A tyrosine projects from a helix of the target, a bacterial ferritin-like domain-containing protein, at the edge of the site studied here. Beyond it lay a row of lysines, with glutamates on a neighbouring helix, some exposed hydrophobic side chains between them and an arginine-bearing loop at one end. All structures and binding effects described here came from computation, not from measurement.

The target sequence: MKKMKTLQDLFVEQLRDMYYAEKQMVKSLTKMVKKASSDKLKKSFEDHLSETEKQVERLEQVFEKLELTARGKTCHAMDGIIDEAKEIMNEDAEPSVLDAGLIAAAQKGEHYEIASYGTLRTYADMLGYKKISALLQETLDEEINTDKKLTKLAQTINQEAMETSGSSSSSGKSSSSKSSSGSSSSGSSSGSSSSSFGSR

The starting binder, a minibinder of 81 residues: GEERIEELIDQLNEDLDALEDRLDEIETEEQIAAVAARIRRIGRALIALARGEDDPARRRELRRLQRELGRLARVFAALVR

The binder met the target with its first and third helices. Its acidic side chains paired with the target's Lys23, Lys27, Lys31, Lys34 and Arg71, while its own Arg71 rested on the target's Tyr19. Each variant was built from the working design, the best so far, and compared with it.

## Variant 1: positions 17, 68 and 71

Swapping Asp17 to Gly, Glu68 to Pro and Arg71 to Lys gave a predicted loss of binding. The two acids had formed salt bridges with the target's Lys27 and Lys23, and the arginine had hydrogen-bonded to its Tyr19. No reliable pose emerged. Glycine and proline carry no charge and both destabilize helices, which may explain the loss.

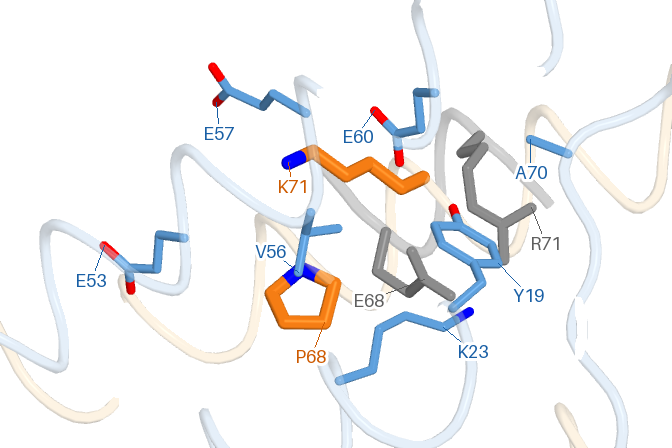
Arg71 to Lys and Glu68 to Pro near the target's Tyr19, Lys23 and Glu60, with old side chains gray, new ones orange and target residues blue. In every panel, a dashed line is a polar contact in that particular model; the discussion ignores those that don't recur across predictions.

## Variant 2: positions 17, 75 and 79

Asp17 to Glu, Val75 to Leu and Leu79 to Tyr were together expected to weaken binding greatly. Val75 had rested against the target's loop at Thr69 and Arg71, and Leu79 had grazed that arginine. All three replacements were larger, so crowding was conceivable, but the model could not place the binder well enough to tell.

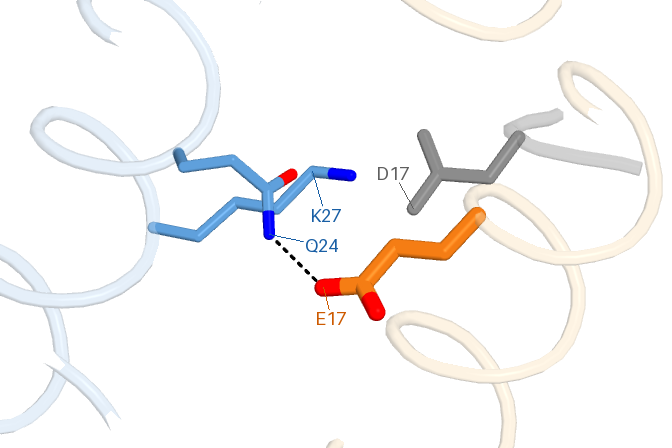
Asp17 to Glu beside the target's Gln24 and Lys27.

## Variant 3: positions 20 and 75

If the binder took on Glu20 to Phe and Val75 to Ser, its engagement would likely be severely impaired. Glu20 had bridged to the target's Lys23 and hydrogen-bonded to the backbone of its Gly72. A phenyl ring can do neither, and serine offers less nonpolar surface than valine. The binder's position became uncertain.

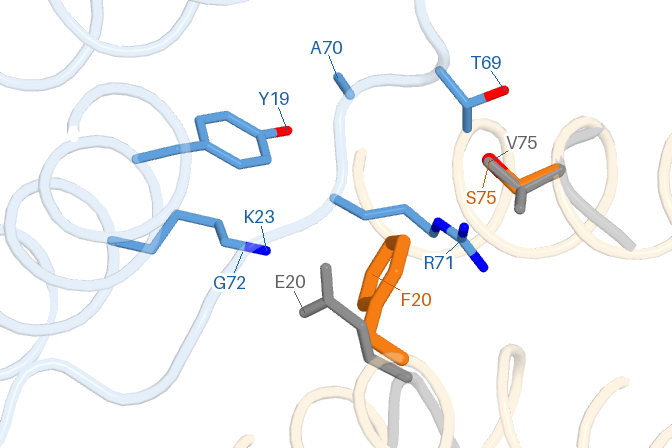
Glu20 to Phe and Val75 to Ser, overlaid on the earlier pose, near the target's Lys23, Thr69 and Gly72.

## Variant 4: positions 61 and 71

In the modelled complex, the variant with Glu61 to His and Arg71 to Trp bound far less favorably, and its docking was unresolved. Histidine could not reproduce the glutamate's salt bridge with the target's Lys34. The rigid tryptophan may also have fitted poorly where the flexible arginine had reached the target's Tyr19 and Ala70.

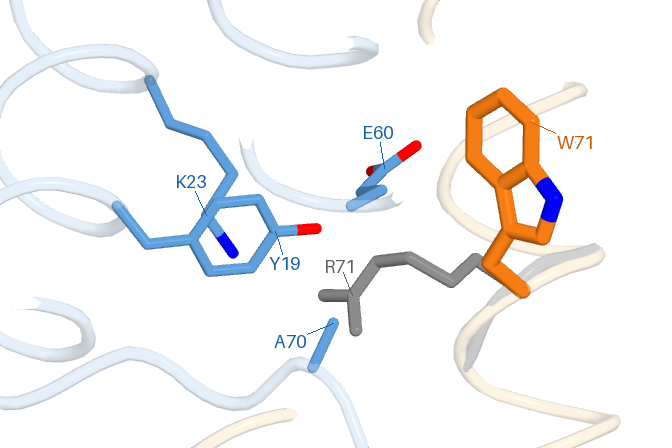
Arg71 to Trp, overlaid on the earlier pose, near the target's Tyr19 and Ala70.

## Variant 5: positions 6, 60 and 64

Glu6 to Gln, Arg60 to Phe and Arg64 to Ser: likely on par with the working design, though in a different pose. The binder lost salt bridges from Glu6 to the target's Lys34 and from Arg60 to its Glu53. Ser64 hydrogen-bonded to the target's Tyr19 and Glu60, while Phe60 covered its Val26, Glu53 and Val56, perhaps compensating. The swaps were not kept.

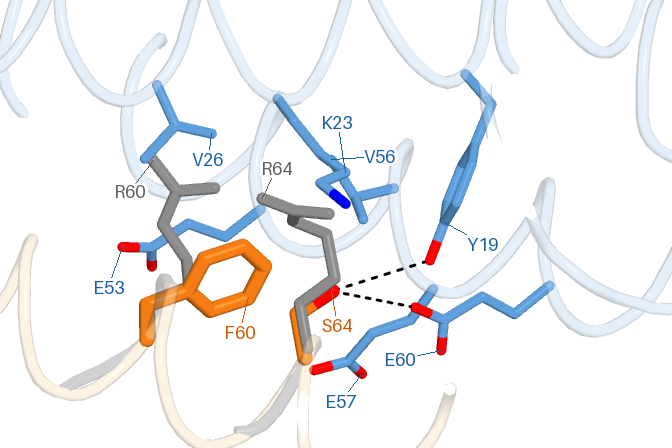
Arg64 to Ser and Arg60 to Phe, with the old binder overlaid on the new pose, near the target's Tyr19, Val26 and Val56.

## Variant 6: positions 67, 71 and 75

With Arg67 to Lys, Arg71 to Gln and Val75 to Arg, the binder was expected to bind less tightly. Arg67 had only brushed the target's Glu57. The new Arg75 put a positive charge where valine had touched the target's Arg71, a possible source of repulsion, though no dependable pose was available to check.

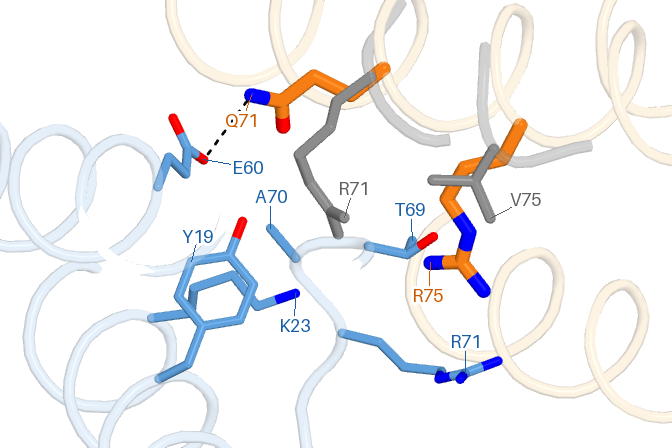
Arg71 to Gln and Val75 to Arg near the target's Tyr19, Thr69 and Arg71.

## Variant 7: positions 61 and 68

Were the binder to take on Glu61 to Arg and Glu68 to Asp, the predicted result would be a large loss of binding. The first swap reversed the charge facing the target's Lys34, and the second shortened the acid paired with its Lys23. No clear docking remained, and charge reversal seemed the likelier cause.

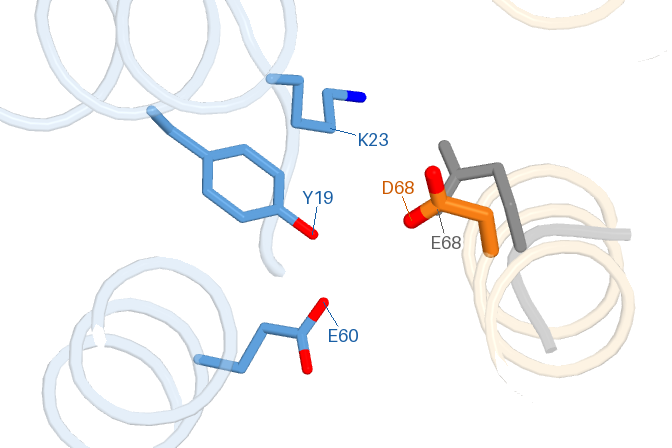
Glu68 to Asp near the target's Tyr19, Lys23 and Glu60.

## Variant 8: positions 5, 13 and 80

Ile5 to Arg, Asn13 to Val and Val80 to Ala were expected to weaken binding. Only Asn13 had a steady contact, lying against the target's Lys27. Valine's branched side chain might suit that spot less well, but with the pose uncertain, effects on the binder's own fold were equally possible.

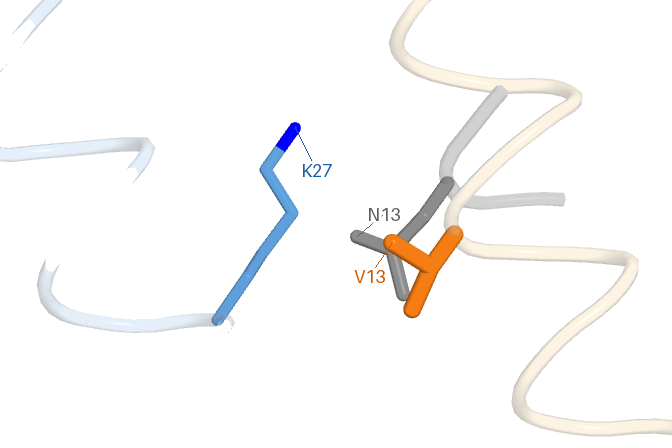
Asn13 to Val beside the target's Lys27.

## Variant 9: positions 64 and 79

If the binder took on Arg64 to Phe and Leu79 to Gln, its engagement would likely be enhanced. Arg64 had leaned on the target's Val26; the ring spread over Val26, Glu53 and Val56, where valines and the glutamate's carbon stem offer nonpolar surface. Gln79 turned a glancing contact with the target's Arg71 into a hydrogen bond. Either swap could have helped, and this became the working design.

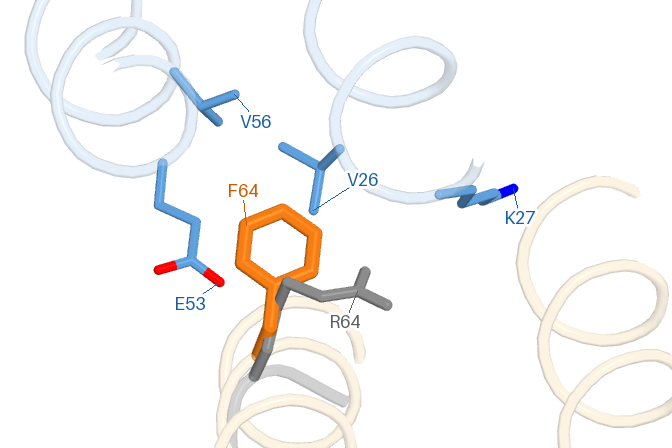
Arg64 to Phe against the target's Val26, Glu53 and Val56.

## Variant 10: positions 58, 61 and 68

In the modelled complex, the variant with Arg58 to Lys, Glu61 to Gln and Glu68 to Gln bound about as favorably as the working design. Both glutamates lost their salt bridges; Gln61 instead touched the target's Leu49, and Gln68 hydrogen-bonded to its Glu60. Like-charge encounters with the target's Lys34 and Glu60 also vanished, and the binder's Glu14 paired with the target's Lys27. Gains apparently balanced losses, and the working design stood.

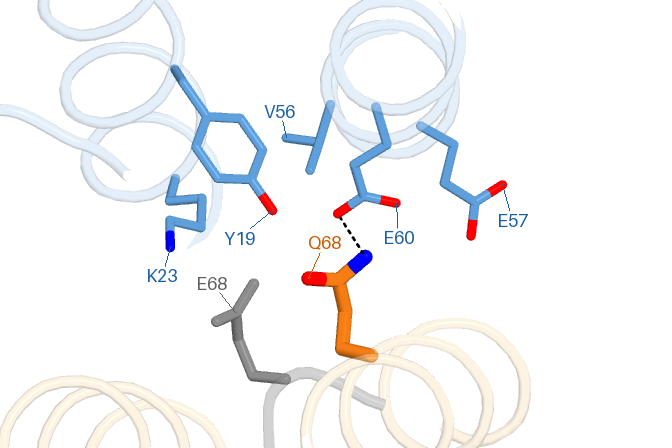
Glu68 to Gln near the target's Lys23 and Glu60.

## Variant 11: positions 60 and 61

Arg60 to Phe with Glu61 to Gln: likely a much poorer binder, without a trustworthy pose. Arg60 had engaged the target's Ser50 and Glu53, and Glu61 its Thr30 and Lys34. Each swap had appeared in a neutral variant, so their cost evidently depended on context. Here they removed neighbouring salt bridges together.

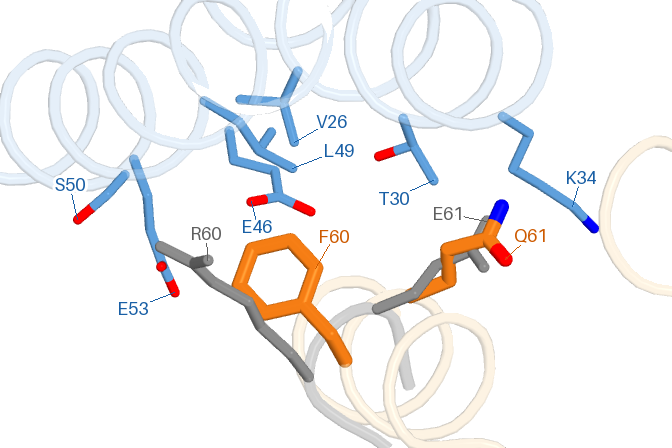
Arg60 to Phe and Glu61 to Gln near the target's Lys34, Ser50 and Glu53.

## Variant 12: positions 60, 64 and 75

With Arg60 to Met, Phe64 to Met and Val75 to Phe, the binder was expected to bind far less tightly. The methionines gave up a salt bridge to the target's Glu53 and the flat ring over its valines, while Phe75 added bulk where valine had met its Thr69. The complex was too uncertain to separate these effects.

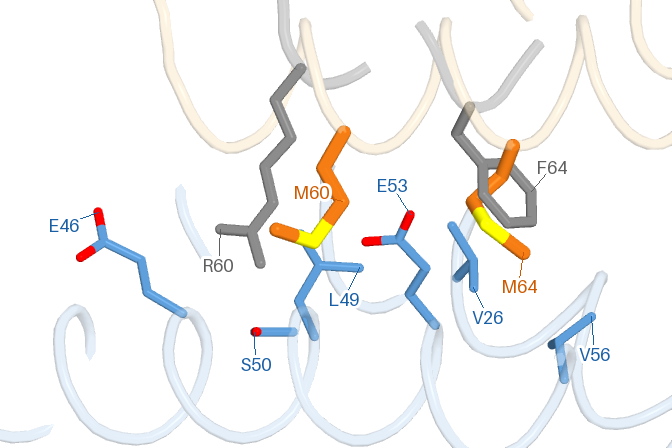
Arg60 to Met and Phe64 to Met near the target's Val26, Glu53 and Val56.

## Variant 13: positions 60 and 64

Shortening Arg60 to Ser and Phe64 to Val brought a large predicted loss of binding. No convincing pose was found. Serine probably could not reach the target's Glu53, nor valine span its Val26 and Val56, and neither position now offered a large side chain to cover that patch.

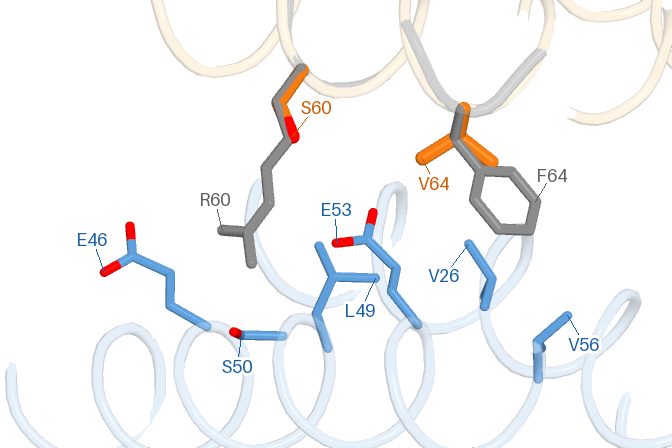
Phe64 to Val and Arg60 to Ser, overlaid on the earlier pose, near the target's Val26, Glu53 and Val56.

## Variant 14: positions 13 and 79

Asn13 to Thr and Gln79 to Arg were expected to weaken binding. Threonine again put a branched residue where asparagine had touched the target's Lys27. Arginine replaced a hydrogen-bond partner of the target's Arg71 with a like charge. Both were plausible penalties, but the docking remained doubtful.

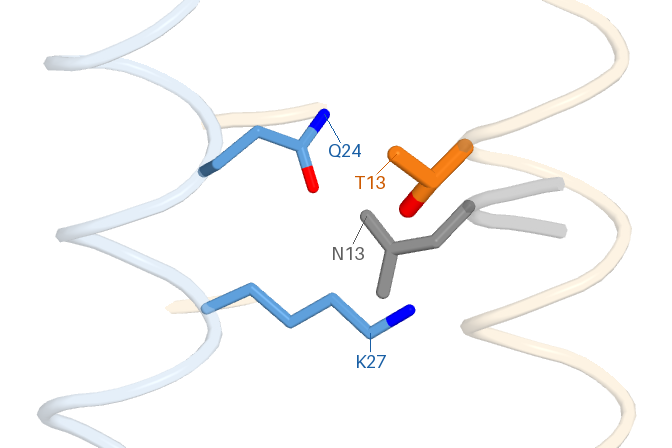
Asn13 to Thr beside the target's Gln24 and Lys27.

## Variant 15: positions 6, 71 and 75

If the binder took on Glu6 to Asp, Arg71 to Ala and Val75 to Ala, its engagement would likely be greatly enhanced. Asp6 bridged to the target's Lys34, a contact Glu6 no longer made. The binder's Arg71 had bonded to the target's Tyr19, Glu60 and Ala70, but sat near its positive Lys23. Both alanines merely skimmed the surface.

Meanwhile the binder's Glu20, Asp21 and Leu23 gained contacts with the target's Gly72, Thr74 and Arg71, respectively. Less bulk and repulsion may have let the first helix settle against the loop, although no swap was tested alone. This became the working design.

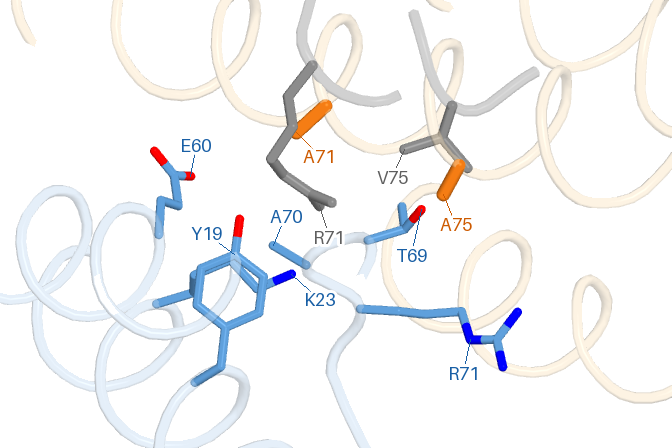
Arg71 to Ala and Val75 to Ala near the target's Tyr19, Lys23 and Thr69.

## Variant 16: positions 17 and 60

In the modelled complex, the variant with Asp17 to Thr and Arg60 to Phe bound far less favorably. Asp17 had bonded to the target's Gln24 and Lys27; threonine simply rested on its Tyr20. Phe60 extended the arginine's contact with the target's Leu49 to Val26, Thr30 and Glu53, but the binder's Asp24 and Glu68 lost salt bridges to the target's Arg16 and Lys23. The added packing apparently could not repay the polar losses.

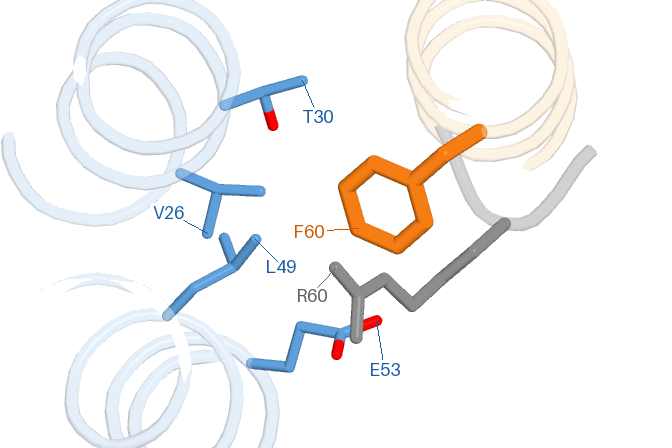
Arg60 to Phe among the target's Val26, Thr30, Leu49 and Glu53.

## Variant 17: positions 13, 61 and 64

Asn13 to Asp, Glu61 to Asp and Phe64 to Glu: likely a much poorer binder, with no settled pose. Glu64 put a charge where the ring had covered the target's valines, close to its negative Glu53, which was probably costly. The shorter Asp61 may also have struggled to reach the target's Lys34.

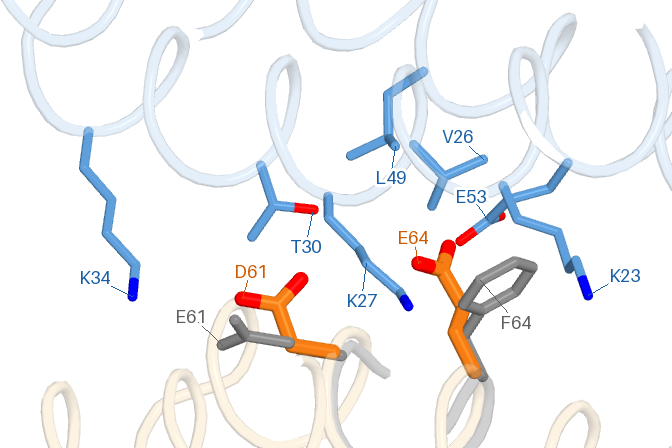
Phe64 to Glu and Glu61 to Asp, overlaid on the earlier pose, near the target's Val26, Lys34 and Glu53.

## Variant 18: positions 8, 17 and 60

With Leu8 to Arg, Asp17 to Thr and Arg60 to Phe, the binder was expected to bind far less tightly. Position 8 stayed clear of the target. As in variant 16, Thr17 traded bonds to the target's Gln24 and Lys27 for contact with its Tyr20, while Phe60 gained packing. The repeated loss pointed to this shared pair of swaps.

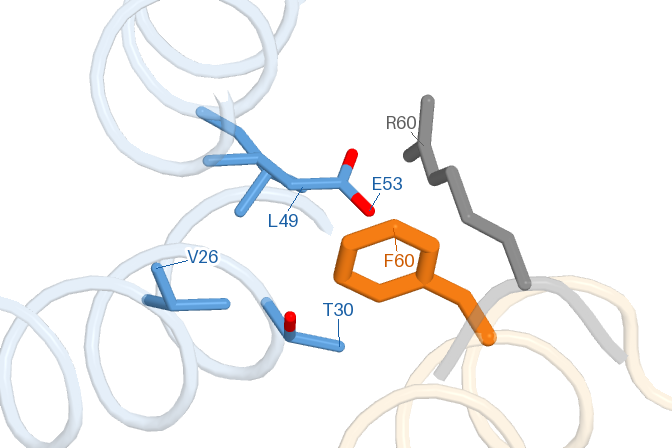
Arg60 to Phe near the target's Val26, Leu49 and Glu53.

## What the target wants

Variant 15 was the best design overall, predicted to bind far better than the start and in a confident pose. It carried Asp6, Phe64, Ala71, Ala75 and Gln79.

Its sequence: GEERIDELIDQLNEDLDALEDRLDEIETEEQIAAVAARIRRIGRALIALARGEDDPARRRELRFLQRELGALARAFAAQVR

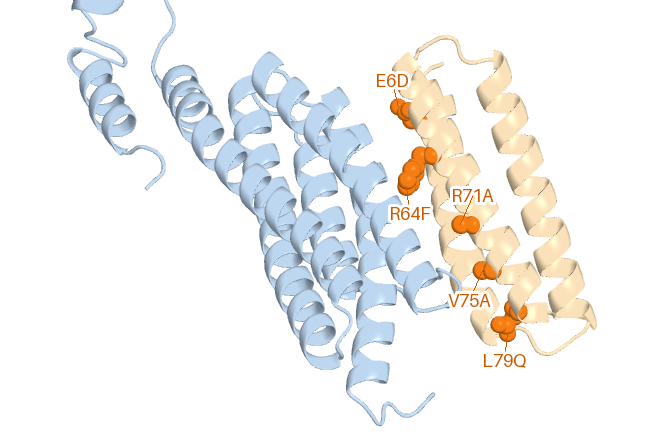
The final complex, with the target pale blue, the binder pale orange and side chains that differ from the start as orange spheres.

The predictions favored an acidic binder face along the target's basic residues: Asp6 and Glu61 for Lys34, Asp10 for Lys31, Asp17 for Lys27, Glu20 and Glu68 for Lys23, and Asp24 for Arg16 and Arg71. They also favored an aromatic ring at binder position 64 over the target's Val26 and Val56, alanines at 71 and 75, and a neutral hydrogen-bonding side chain at 79 for the target's Arg71. Asn13 and Arg60 were best retained.

Variants fared worse in the predictions when they put positive charge opposite the target's Lys34 or Arg71, added bulk at binder position 75, placed glycine or proline in the contact helices, or replaced Asp17 or Phe64. Because swaps always came in groups, these preferences were better supported as combinations than as single substitutions.